The target is an IrrE N-terminal-like domain-containing protein from Clostridia: MNKLFDIYADLHEAGVRMFDCEVGFAKAVTVELDDQFAVFIDPSQLSDSAEEACVVAHEAGHIMTGATHRVDSPLDLITRHERRAERWAIERLLPFDELCCALRAGIREPWELAEHFNLPPEFVVRALHFYQETRGFLCSQTEARNVLAFFGHVDI

Our starting binder is a nanobody, numbered sequentially along its chain: EVQLVESGGGTVQPGGSLRLSCEVSGTDFSLSQYGWDRQAPGKQRELVATIMPKDRTLYADSVKGRFAISRDKDKNTVYLEMNNLKPEDTAVYYCDVTYFPTEEGKFDISWGQGTQVTVSS

Structure prediction before any mutation:
């Protein structure tokens, strides 16, 4: 359940340098210098480890998928890169099989899932919508029934 | 030139304790961040603990509650307190440092030579 450390370890293994500093304009930013990546994290803008996990996983998503862009990149490229980074973060922080296992164990409410995974509730909701759109009825019929019931509650 | 000298390894029985030390020179001790990695025989090196400039710490689940990373500015030394040691903790432990870019603008990381920790019954 220590998803934050797991993301830090992923970046460390990839040779990415992590720094705490007062960024100001963003909660975190990724830069590329001399074919090395660095992530600057602003702890003063982060409320807890759940939020930090999401922020850091998003930056990791840019690095791991190669979806990096320059400050002056076209807006549509920036949007596509942000979507790729978000997908990577969702699949890393809340893998579909772990979600299905939690649902089968009776962890059904968004707040229960958020506590179980140590993730912000709004991130959990985005992940559930992502899986509904991309997976539909991908689980067993029992799992699909549980997931669809859960999505019905969240959508309402 | 950044130098890291690890010490404090050894052989202990399961449930035992060790304190690893890493003396650091050649960088601004207070502004750098530090970690401990370990590599068991036949395994990949893995990060187990890290400490950031304001003593913000992170731990792998496998060691959380048993290991504690700390530092002493007066001695320019980073520590890893290891308690309730288990056979799976057997590995070479490496101190690492990541420091702010030099005038050349490069981010850099350095490792020490490592210290052996063996937990055997």
């Amino acid at each position: 359940m220590n998803k934050l450390f797991d993301i830090y370890a992923d970046l460390h293994e990839a040779g990415v340098r992590m720094f705490d500093c007062e960024v100001g304009f963003a909660k975190a930013v990724t830069v590329e210098l001399d074919d090395q990546f660095a992530v600057f994290i602003d702890p003063s803008q982060l409320s807890d480890s759940a939020e930090e996990a999401c922020v850091v996983a998003h930056e990791a998503g840019h690095i791991m998928t190669g979806a990096t862009h320059r400050v002056d990149s076209p807006l549509d490229l920036i949007t596509r890169h942000e979507r790729r980074a978000e997908r990577w973060a969702i699949e890393r922080l809340l893998p579909f099989d772990e979600l299905c296992c939690a649902l089968r164990a009776g962890i059904r409410e968004p707040w229960e899932l958020a506590e179980h995974f140590n993730l912000p509730p709004e991130f959990v909701v985005r992940a559930l919508h992502f899986y509904q759109e991309t997976r539909g009825f991908l689980c067993s019929q029992t799992e699909a029934r549980n997931v669809l019931a859960f999505f019905g509650h969240v959508d309402i | 030139e950044v130098q890291l000298v690890e010490s404090g390894g050894g052989t202990v029985q399961p449930g035992g304790s060790l304190r690893l030390s890493c003396e650091v020179s050649g960088t601004d001790f207070s502004l750098s961040q530090y970690g401990w990695d370990r590599q068991a025989p036949g395994k990949q090196r893995e990060l187990v603990a890290t400490i950031m400039p304001k003593d913000r710490t992170l731990y792998a689940d496998s060691v959380k509650g048993r290991f504690a990373i700390s530092r002493d500015k007066d001695k320019n030394t980073v520590y890893l307190e290891m308690n309730n040691l288990k056979p799976e903790d057997t590995a070479v432990y490496y101190c690492d440092v990541t420091y702010f870019p030099t005038e050349e603008g490069k981010f850099d990381i350095s490792w020490g030579q490592g210290t052996q920790v063996t937990v055997s019954s």

All the structures, and all the verdicts on binding drawn from them, are computed rather than measured.

We begin with Q to T at position 33, in the binder's CDR1, and the result is predicted to bind more tightly than the starting design. Both side chains hydrogen-bond to the backbone of the target's M18. With threonine, though, the binder's M52 also packs against the target's M18 and F19, and its P53 reaches F19. The shorter side chain probably lets CDR2 settle closer to this strand. We keep T33.

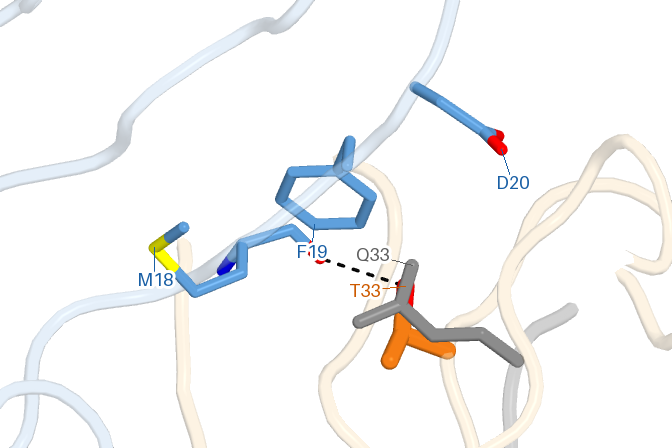
Q to T at position 33 beside M18, F19 and D20, with the old side chain gray, the new one orange and target residues blue. Here and below, any dashes link polar atoms that lie close in one sampled model; the description keeps to bonds found in a majority of the models.

What we model next is F to I at position 107, in CDR3, and it appears to impair binding severely. Phenylalanine lies against the target's R17, F19, L33, A38 and F40. The smaller isoleucine misses F40 and loses a backbone hydrogen bond to the target's Q36, while CDR2 lets go of F19. In this setting, the ring seems to steady both loops. F107 stays.

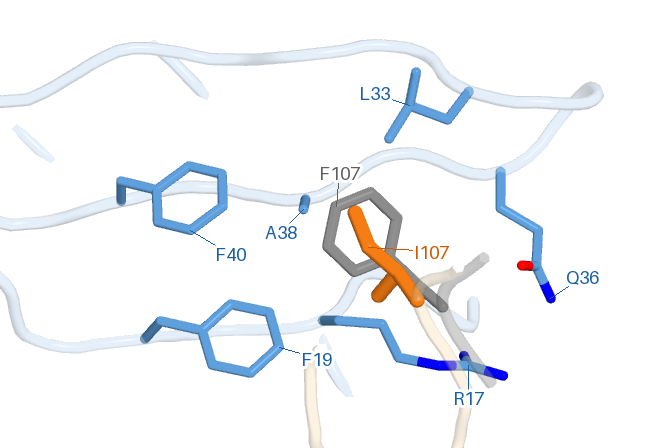
F to I at position 107, with the target's R17, F19, L33, Q36, A38 and F40.

What K to H at position 54 and L to F at position 58 do, basically, is cut predicted binding sharply. In CDR2, K54 has been touching the target's D20, C21 and P43, and L58 its helix residues L4, F5 and Y8. The variant cannot be placed reliably on the target. A rigid ring may fit poorly at either site, but we can't tell which, and we drop both edits.

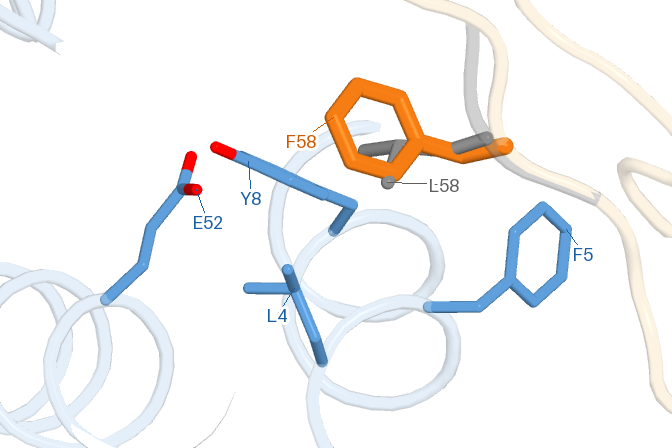
L to F at position 58, with the target's L4, F5, Y8 and E52.

Here's my read on L to G at position 58: probably a large loss in predicted affinity. Leucine covers the target's L4, F5 and Y8, whereas glycine only grazes F5, and the binder's M52 and P53 slip off F19. This edit comes alone, so it is good evidence that the helix patch needs a hydrophobic side chain against it. We keep L58.

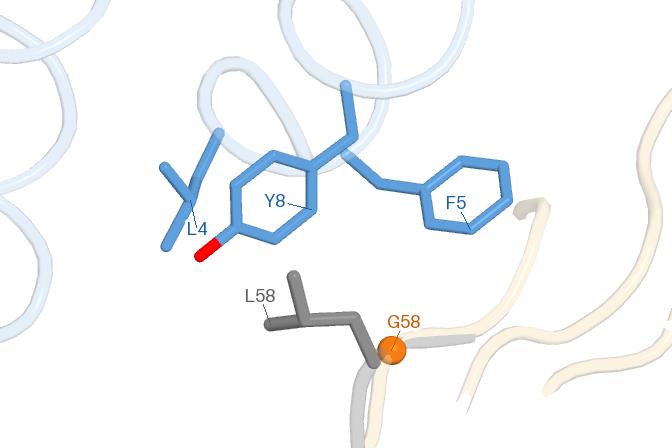
L to G at position 58, with the target's L4, F5 and Y8.

So, R to N at position 56 with K to H at position 106, versus the best design so far: the variant is predicted to bind far more weakly. R56, in CDR2, forms salt bridges with the target's D20 and E52, while K106, in CDR3, only brushes its D34. No dependable binding geometry emerges. I suspect the lost arginine, since a short, neutral asparagine cannot make those bridges, but the edits aren't tested separately. Neither is kept.

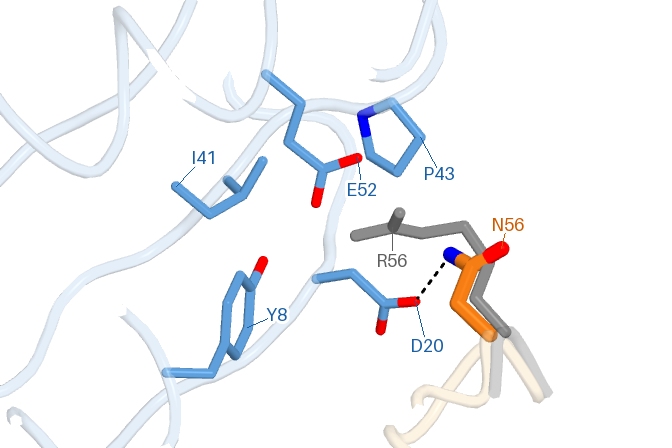
R to N at position 56, with the target's Y8, D20, I41, P43 and E52.

Now we evaluate Y to K at position 59 with T to P at position 98, and the result is a much looser binder in the prediction. Y59, in CDR2, hydrogen-bonds through its backbone to the target's N2, and T98, in CDR3, rests on its R17 and F19. The variant's placement is too uncertain to read contacts from. Proline might distort the base of CDR3, though the lysine could also be responsible. We discard both.

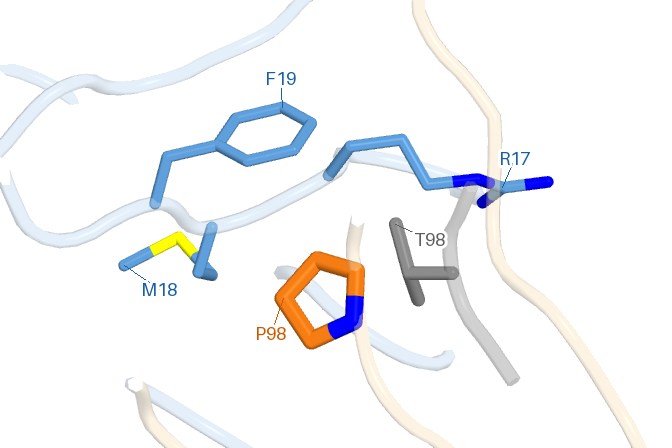
T to P at position 98, with the target's R17, M18 and F19.

In this round we model K to S at position 54 with T to N at position 98, and they appear to enhance binding. Serine gives up lysine's packing, but keeps the backbone hydrogen bond to the target's D20 and adds one from its hydroxyl. Asparagine stays against the target's R17 and F19 and also hydrogen-bonds to the M18 backbone. These small polar groups plausibly suit the exposed strand, and both go forward, with the credit undivided.

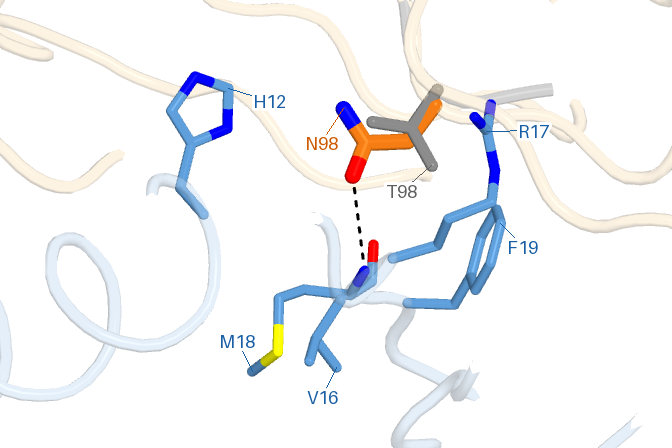
T to N at position 98, with the target's H12, V16, R17, M18 and F19.

What L to R at position 31 and F to I at position 107 do together is boost predicted binding. Position 31, in CDR1, hardly touches the target's F19 either way. I107 packs on the target's R17, L33, Q36, F37 and A38, trading V31 for Q36 and F37. The binder's T33 and P101 gain F19, and its N98 switches its hydrogen bond from M18 to R17.

This same isoleucine hurt earlier. By now, though, F107 has already left the target's F19 and F40, so perhaps the ring has less to lose. We can't separate out the arginine's part, and we keep both edits.

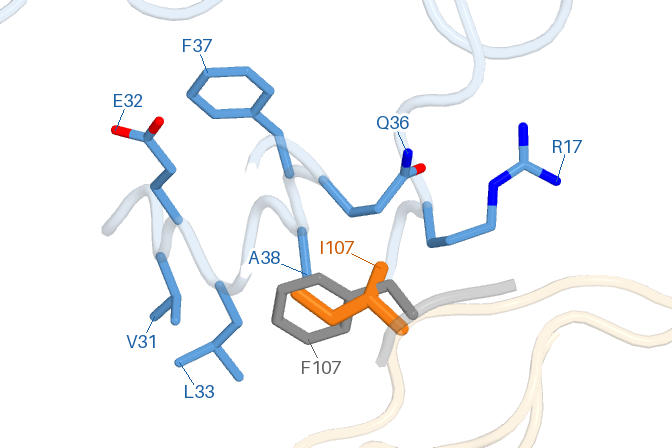
F to I at position 107, with the target's R17, V31, E32, L33, Q36, F37 and A38.

My read on M to L at position 52 with P to S at position 101: probably no real difference in predicted affinity. Leucine, in CDR2, keeps methionine's packing on the target's Y8, F19 and D20 but misses M18. Serine, in CDR3, gives up proline's hold on F19 and F40. The contacts don't explain why this costs so little. The best design so far stands.

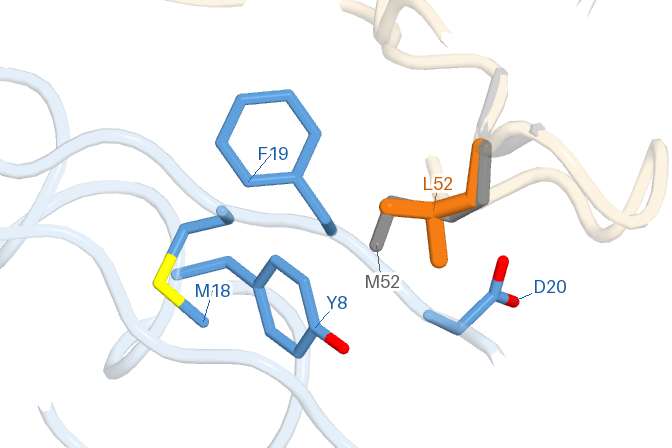
M to L at position 52, with the target's Y8, M18, F19 and D20.

Take D to G at position 55 with K to Q at position 106, against the best design so far: the variant is expected to bind more weakly. Neither original residue holds the target steadily, and glutamine merely skims its L33. Yet the binder's N98 loses its hydrogen bond to R17, and I107 comes off L33 and Q36. The effect looks indirect, perhaps through loop shape. We keep neither.

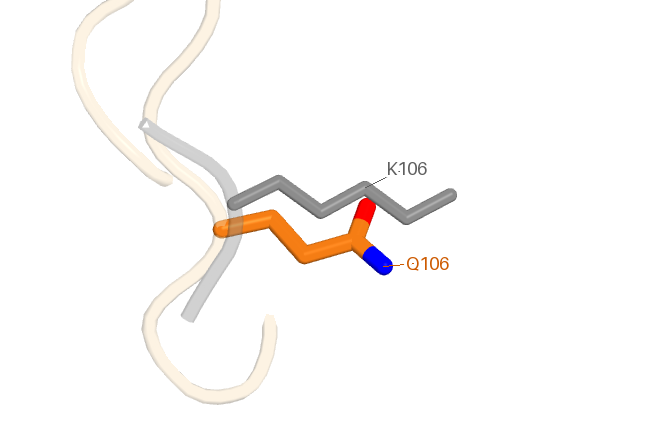
K to Q at position 106, with no target residue near enough to draw.

Under evaluation next are R to S at position 31 and S to T at position 54, and they give a looser predicted binder. Position 31 remains marginal, and threonine preserves serine's hydrogen bonding to the target's D20 while adding some packing. But the binder's N98 and P101 leave the target's F19, and P101 leaves F40. That lost aromatic cover may be the cost, whichever edit causes it. R31 and S54 stay.

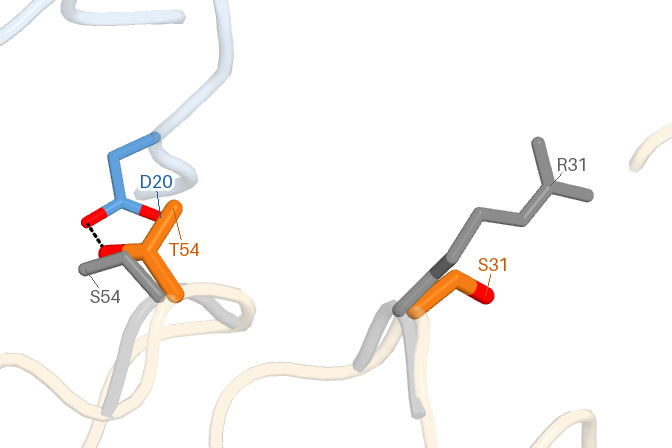
S to T at position 54 and R to S at position 31, with the target's D20.

Here we model P to Q at position 53 with F to L at position 100, and they appear to impair binding. In CDR2, proline's packing on the target's F19 gives way to glutamine's hydrogen bond with the D20 backbone. In CDR3, leucine still reaches F19 and F40, but the binder's T33 and P101 lose F19. A polar contact may be poor payment for uncovering that ring. We drop the pair.

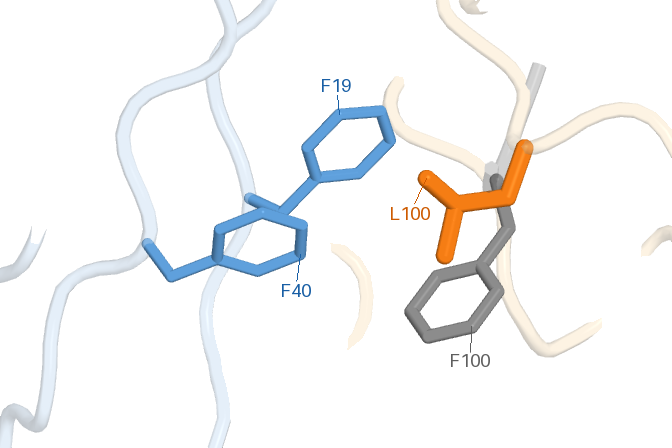
F to L at position 100, with the target's F19 and F40.

What M to L at position 52 and D to L at position 108 do is reduce predicted binding. L52 again misses the target's M18. Position 108, in CDR3, stays peripheral, but its neighbor I107 loses the target's Q36 and F37, and N98 loses its hydrogen bond to R17. Since L52 was tolerated in another pairing, I lean toward blaming the loss of aspartate near the positive R17. Neither edit is adopted.

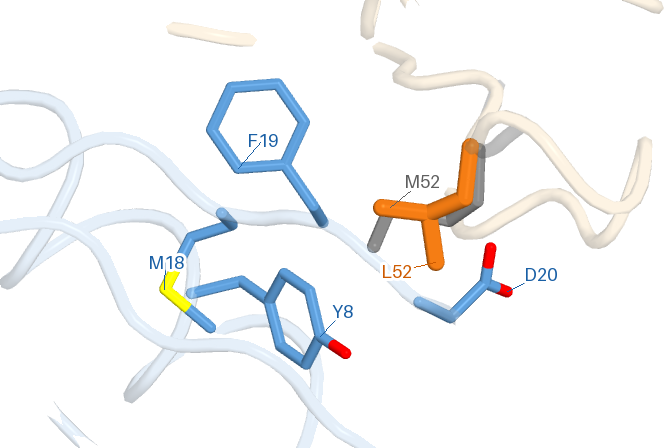
M to L at position 52, with the target's Y8, M18, F19 and D20.

Here's how I read P to Q at position 53 with T to E at position 57: probably a loss in predicted affinity. Position 57, in CDR2, has no stable target contact before or after. Q53 again trades the target's F19 for a hydrogen bond with D20, and T33 also leaves F19. The repetition suggests proline is useful here, without isolating it. We set both aside.

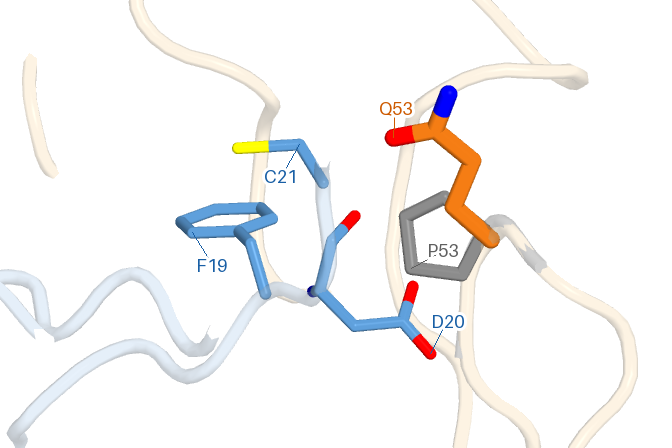
P to Q at position 53, with the target's F19, D20 and C21.

So, T to E at position 57 with D to L at position 108, versus the best design so far: the variant binds more weakly in the model. E57 finds no steady partner, and L108 only brushes the target's R17 and Q36. The binder's N98 loses its hydrogen bond to R17, and T33 and P101 lose F19. Perhaps these outlying residues help position the loops. We leave them unchanged.

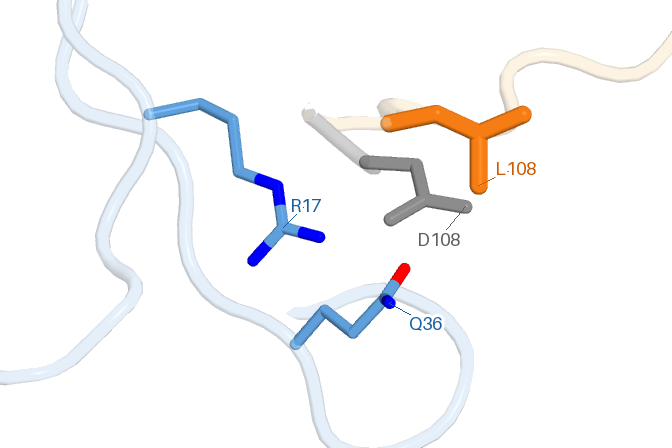
D to L at position 108, with the target's R17 and Q36.

We now evaluate L to R at position 58 with G to L at position 105, and the result is predicted to be a far looser binder. Arginine keeps leucine's contacts with the target's L4, F5 and Y8, and even adds a salt bridge to E52. In CDR3, position 105 loses its faint touch on the target's L33, and I107 loses Q36 and F37. A charge on the hydrophobic patch, or a loop deprived of its flexible glycine, could outweigh the bridge. We keep neither.

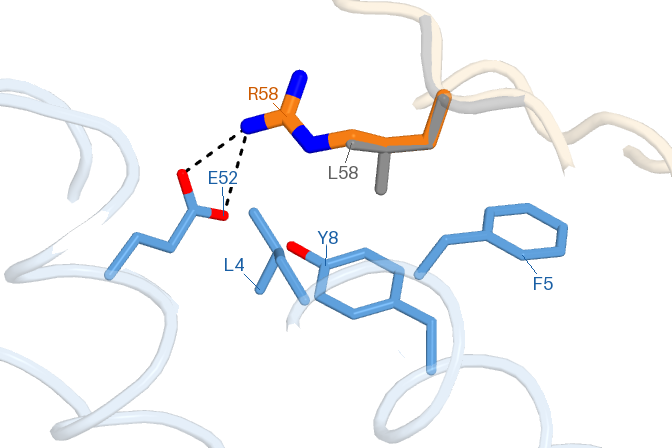
L to R at position 58, with the target's L4, F5, Y8 and E52.

What we model here is M to Y at position 52 with P to W at position 101, and it appears to impair binding. Tyrosine touches the same target residues as methionine, while tryptophan loses proline's contacts with F19 and F40. The binder's T33 and P53 also leave F19, and L58 leaves F5. The added bulk may push neighbors away. Both edits are dropped.

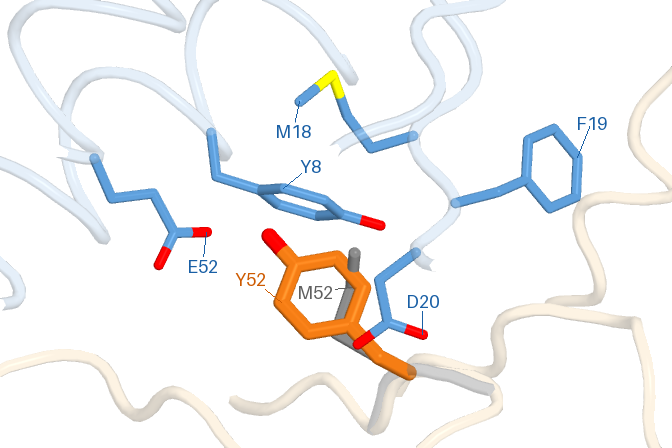
M to Y at position 52, with the old binder laid onto the new pose and the target's Y8, M18, F19, D20 and E52.

The best design overall therefore carries R31, T33, S54, N98 and I107. It has a confidently modeled interface and is predicted to bind far better than the start.

Its sequence is: EVQLVESGGGTVQPGGSLRLSCEVSGTDFSRSTYGWDRQAPGKQRELVATIMPSDRTLYADSVKGRFAISRDKDKNTVYLEMNNLKPEDTAVYYCDVNYFPTEEGKIDISWGQGTQVTVSS

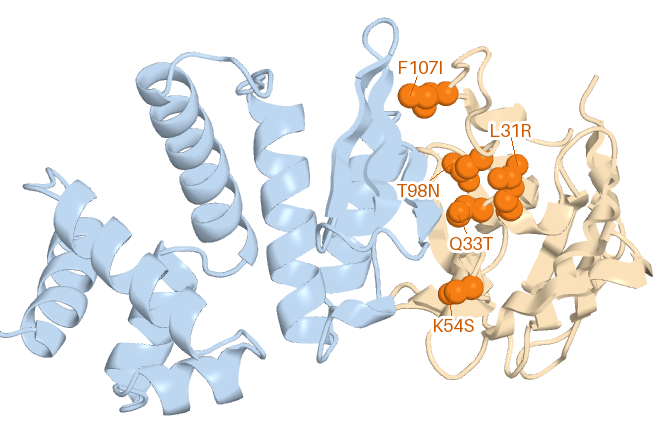
The final complex, with the target pale blue, the binder pale orange and the side chains that differ from the start as orange spheres.

So what does this target want? Along its strand from R17 to D20, the predictions favor small hydrogen-bonding side chains at binder positions 33, 54 and 98. They favor nonpolar cover for the target's F19 from the binder's M52, P53, F100 and P101, although leucine at 52 with serine at 101 is tolerated. Position 107 takes a hydrophobic residue against the target's L33 and A38, with the better size depending on the rest of the design.

On the target's helix, the predictions favor leucine at binder position 58 against L4, F5 and Y8, supported by the untested framework residues L47 on F5 and H12, and D37 on H12. They also favor keeping the binder's R56 between the target's acidic D20 and E52.

They argue against stripping the side chain from position 58 and, less certainly because those edits come in pairs, against a ring or charge there, proline at 98, glutamine at 53, or added bulk at 52 and 101. Even residues that hardly touch the target deserve care, since changing them can weaken predicted binding too.